Student: What surface does this minibinder cover on its target, a CBS domain-containing protein from Micromonosporaceae?

Target: MRASDLPGGVTAAARIVGVSLGHRTLAEADHWIQELAPAPVLACTHLVPAPFPHVAISLLTPATFDTEPELRVAADLAAAGPAGRAVRFPGSSRLIGALTVSEILQRSSIARVEVLGSGPADPATIVETDDFVRPQFRSGELVLVTTPAAGGRLVPFERRDPTPCCASH

Starting binder: DEEEYWIRRVEETLRRLAKHMSKEEWKRKIPSIMREIIEQLKEQFSGLSLAELREKLYKEMKKVSKEFFGEEEE

Tutor: Its two helices lie across strands and loops that present hydrophobic side chains, including the target's Leu47, Leu116 and Phe157, with charged residues nearby. All structures and binding outcomes here are computed, and none has been checked by experiment.

Student: Binder Ile33 rests against target Leu116 and Gly117, while Met34 makes no lasting contact. Is I33V/M34L worth synthesizing for its predicted binding?

Tutor: No, it is predicted to bind worse, so the starting design remains the parent. Val33 keeps Leu116 but loses Gly117, and Leu34 stays off the target. Shorter reach may matter, though either mutation could be responsible.

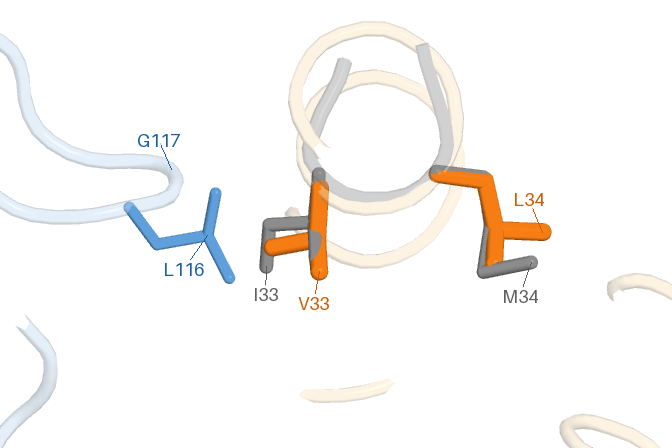
I33V/M34L beside target Leu116 and Gly117, with old side chains gray, new ones orange and target residues blue. These views use one predicted model apiece and draw its polar contacts as dashes; the discussion ignores those that don't recur across predictions.

Student: Trp6 lies against target Phe157 and Glu158, and Lys29 grazes target Gly117 and Ser118. Is W6A/K29A expected to gain or lose affinity?

Tutor: It is expected to lose a great deal, and no reliable binding arrangement emerges. Removing the broad indole plausibly costs hydrophobic contact, but Lys29 changes too.

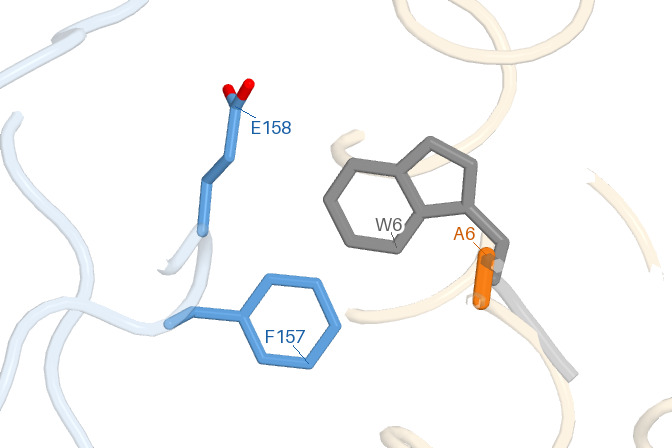
W6A with target Phe157 and Glu158.

Student: Glu2 touches target Thr25 and Leu26, hydrogen-bonding to the latter's backbone. True or false: E2R/K29G is predicted to bind less tightly than the parent.

Tutor: True, far less tightly by prediction, and its placement is uncertain. Arginine cannot accept hydrogen bonds as glutamate does, and glycine can loosen a helix; either might contribute.

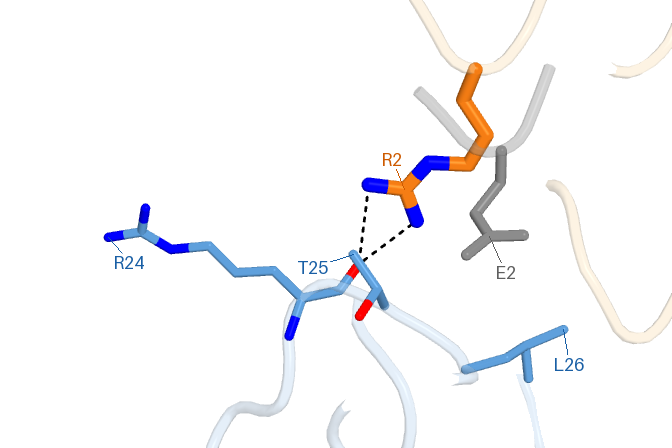
E2R with target Arg24, Thr25 and Leu26.

Student: Arg9 hydrogen-bonds to the target backbone at Pro156 and Phe157 and sits against Arg159, a like charge. Thr13 contacts target Thr147 and Phe157. Is R9Y/T13W worth making?

Tutor: No, predicted binding is much worse, with no dependable docking. The large rings may crowd this stretch, besides removing arginine's hydrogen bonds.

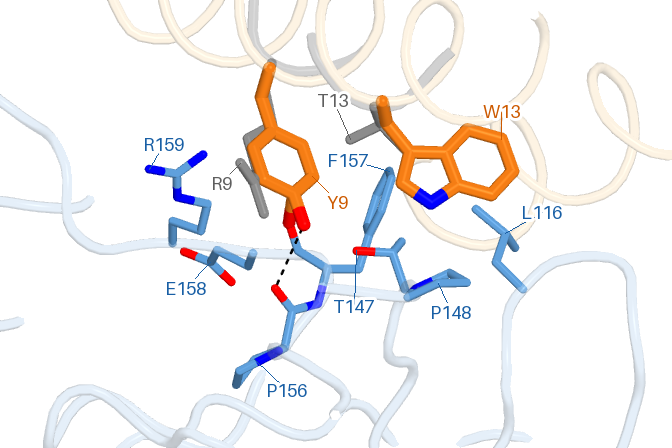
R9Y/T13W near target Thr147, Pro156, Phe157 and Arg159.

Student: Lys29 only skims the target's Gly117 and Ser118. How does K29H alone affect computed affinity?

Tutor: Expected affinity drops sharply, and the binder has no clear placement. Such light contacts don't explain that. Lys29 may also account for much of the loss in the earlier pairs that changed it.

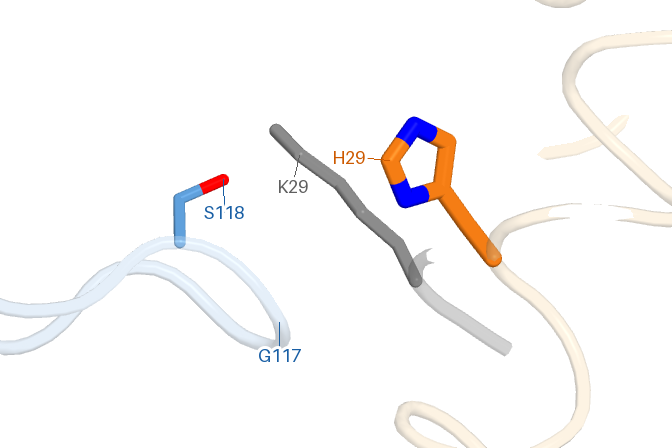
K29H with target Gly117 and Ser118.

Student: Glu39 brushes target Arg138. True or false: E39H weakens predicted binding.

Tutor: True, as modelled. His39 sits more fully against Arg138, and binder Gln40 gains a hydrogen bond to target Gln136. Losing a negative charge near the arginine may outweigh both.

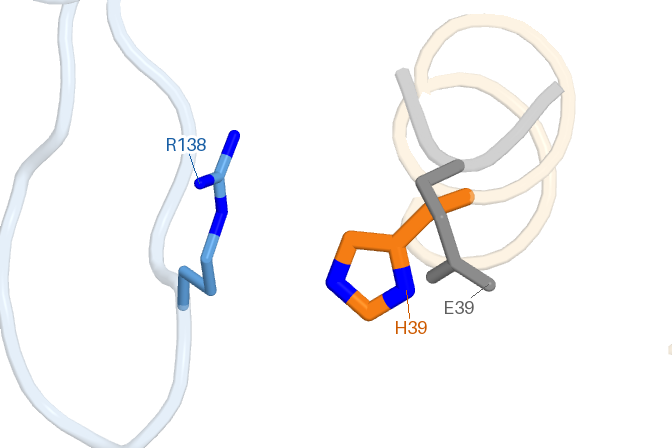
E39H with target Arg138.

Student: E2G/K29N replaces the glutamate bonded to target Leu26 and the lysine near target Ser118. Should I synthesize it?

Tutor: No, it is expected to bind worse. Gly2 merely skims target Arg24 and Leu47, and Asn29 has no persistent contact. The missing Leu26 bond may contribute, although the two effects can't be separated.

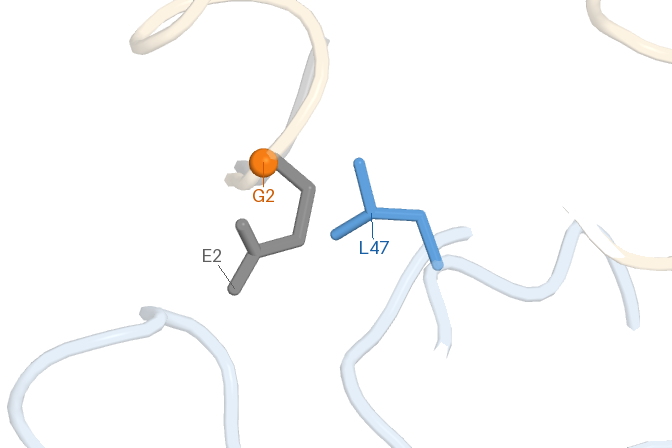
E2G with target Leu47, the old binder overlaid on the new pose.

Student: Val10 lightly touches target Phe157. Does predicted affinity rise or fall with V10A?

Tutor: It is predicted to fall. Ala10 touches Phe157 just as lightly, so the contacts offer no explanation. Valine might help support the binder's own fold.

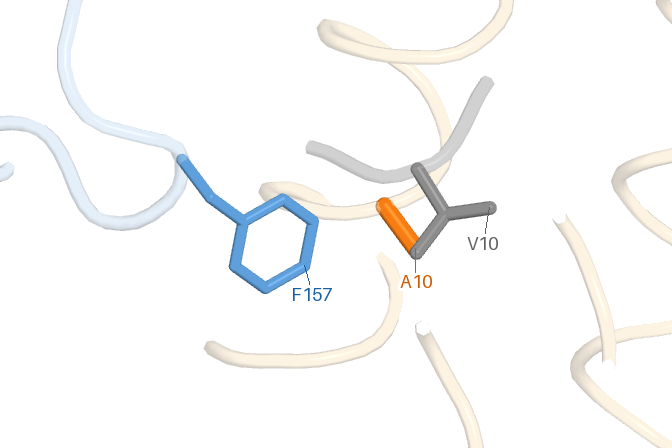
V10A with target Phe157.

Student: Back to Lys29, at the edge of target Gly117 and Ser118. True or false: K29T is expected to bind less tightly.

Tutor: True, with a large predicted loss and no trustworthy arrangement. Every variant replacing Lys29 fares worse, so its length or charge may matter, though the asparagine variant does still dock.

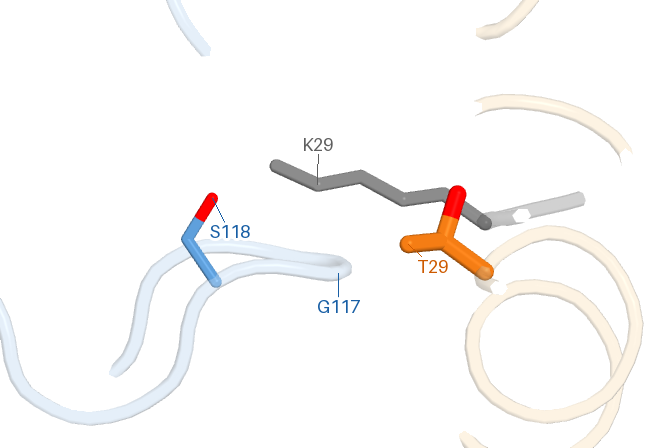
K29T with target Gly117 and Ser118.

Student: Glu36 contacts target Leu116 and hydrogen-bonds to the Gly117 backbone, while Gln44 meets target Leu47. Is E36Y/Q44T worth making?

Tutor: No, its computed binding is far worse, and where it would sit is unclear. Tyrosine may be too bulky beside that backbone, or threonine too short to reach Leu47.

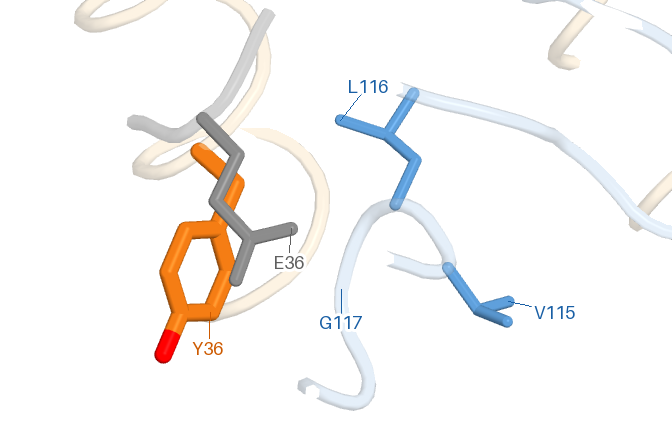
E36Y with target Val115, Leu116 and Gly117.

Student: Tyr5 leans on target Asp161. Is Y5N predicted to gain or lose affinity?

Tutor: It is predicted to gain, and becomes the parent. Asn5 hardly reaches Asp161, while binder Gln40 gains a hydrogen bond to target Gln136. That bond also appears with E39H, so it is an incomplete explanation. A small polar residue may simply suit this charged loop better.

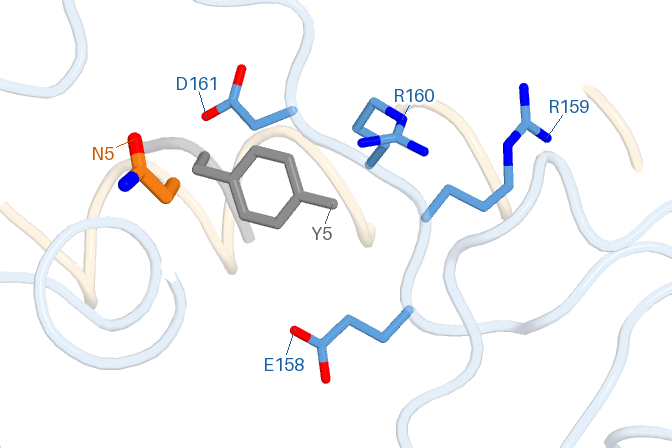
Y5N beside target Glu158, Arg159, Arg160 and Asp161.

Student: In this parent, Arg9 hydrogen-bonds to the backbone of target Arg159. True or false: R9A loosens modelled binding.

Tutor: True, according to the prediction. Ala9 loses hold of the target, and the binder's Gln40 bond to Gln136 and Gln44 contact with Leu47 also disappear. Arginine's long reach may steady the whole binder.

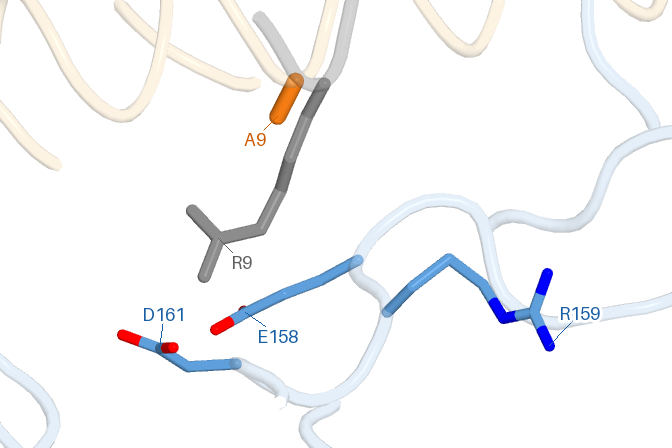
R9A with target Glu158, Arg159 and Asp161.

Student: Ser32 just reaches target Gly117. Is S32H worth synthesizing?

Tutor: Probably not; predicted binding looks about unchanged, so the parent stays. His32 covers Gly117 more fully, but that extra contact apparently adds little.

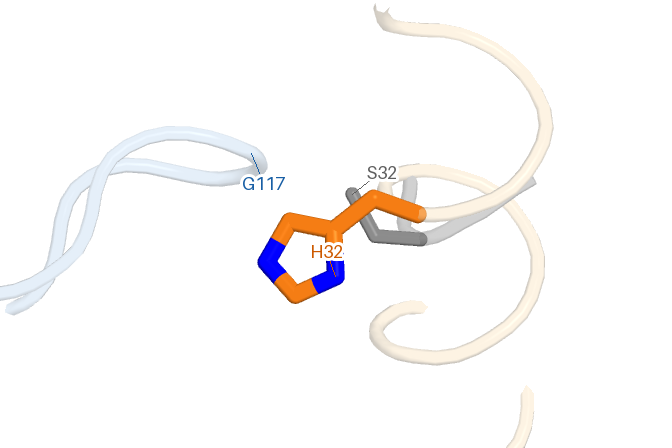
S32H with target Gly117.

Student: Glu36 still hydrogen-bonds to the target's Gly117 backbone. Which way does E36D move predicted affinity?

Tutor: The prediction moves upward, and E36D carries forward alongside Y5N. Asp36 keeps that bond and contacts target Leu116, while binder Ser32 now nestles against Gly117 and bonds to its backbone. The shorter acid may draw the helix closer.

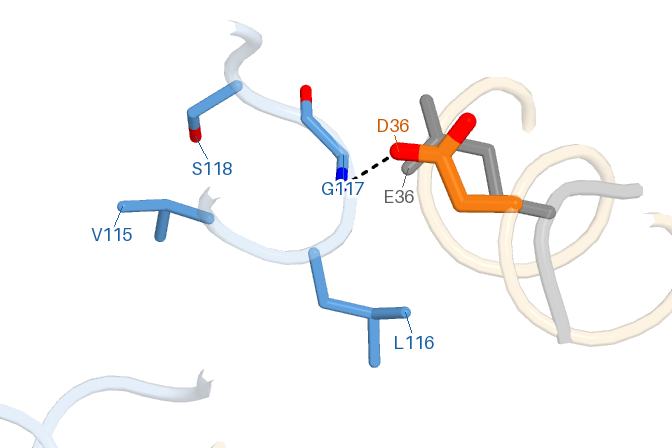
E36D with target Val115, Leu116, Gly117 and Ser118.

Student: Gln40 sits against target Gln136, Val145 and Phe157. True or false: Q40L is predicted to bind less tightly.

Tutor: False; modelled binding is roughly equal, and the parent keeps glutamine. Leu40 touches the same residues, suggesting that filling this space matters more than polarity.

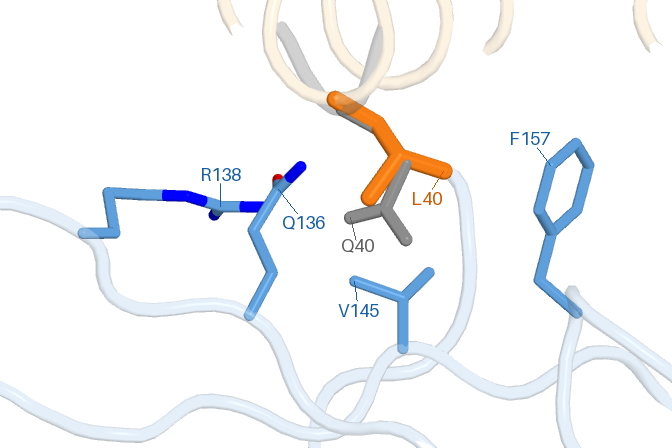
Q40L with target Gln136, Arg138, Val145 and Phe157.

Student: Ile7 has no regular target contact, and Thr13 rests on target Phe157. Is I7L/T13A worth making?

Tutor: Yes, it is predicted to bind more tightly, and both mutations are kept. Leu7 stays off the target and Ala13 retains Phe157. Binder Trp6 gains target Leu26, Arg9 forms a salt bridge with target Asp161, and Arg16 meets target Val155. However, Arg16 loses its bond to the target's Pro148 backbone, and binder Ile37 leaves Phe157. The helix may be reseating around the smaller alanine, but neither mutation can be credited alone.

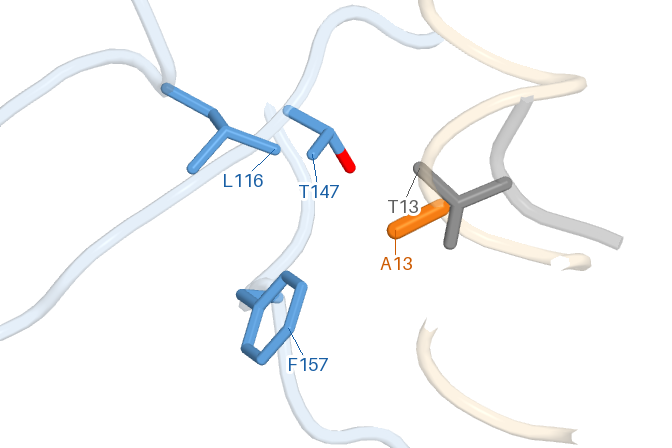
T13A with target Leu116, Thr147 and Phe157.

Student: Which design is best overall?

Tutor: Y5N/I7L/T13A/E36D, which has a confidently modelled interface and far better predicted binding than the start.

Final binder: DEEENWLRRVEEALRRLAKHMSKEEWKRKIPSIMRDIIEQLKEQFSGLSLAELREKLYKEMKKVSKEFFGEEEE

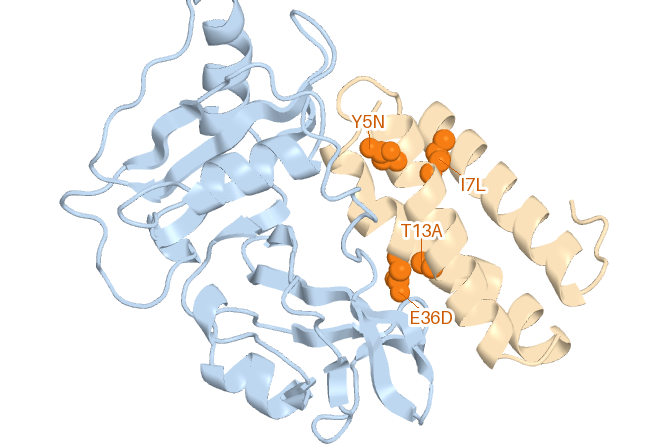
The final complex, with the target pale blue, the binder pale orange and side chains that differ from the start as orange spheres.

Student: So what does this target want from a binder?

Tutor: The predictions favor hydrophobic cover over its Phe157 and Leu116. In the final binder, Trp6, Ala13 and Gln40 surround Phe157, while Leu17 and Ile37 meet Leu116. Leucine serves about as well at position 40.

They also favor polar side chains of suitable reach. Binder Glu2 bonds to the target's Leu26 backbone, Ser32 and the short Asp36 to its Gly117 backbone, and Lys29 to its Ser118. Binder Arg8 and Arg9 pair with target Asp161, Glu39 lies against target Arg138, and a small polar residue suits binder position 5.

The predictions argue against replacing the binder's Lys29, trimming Arg9 or Val10, or swapping Glu39 for histidine. Large rings at 9, 13 and 36 also look risky, though that evidence comes only from paired mutations. Added contact alone doesn't ensure better predicted binding.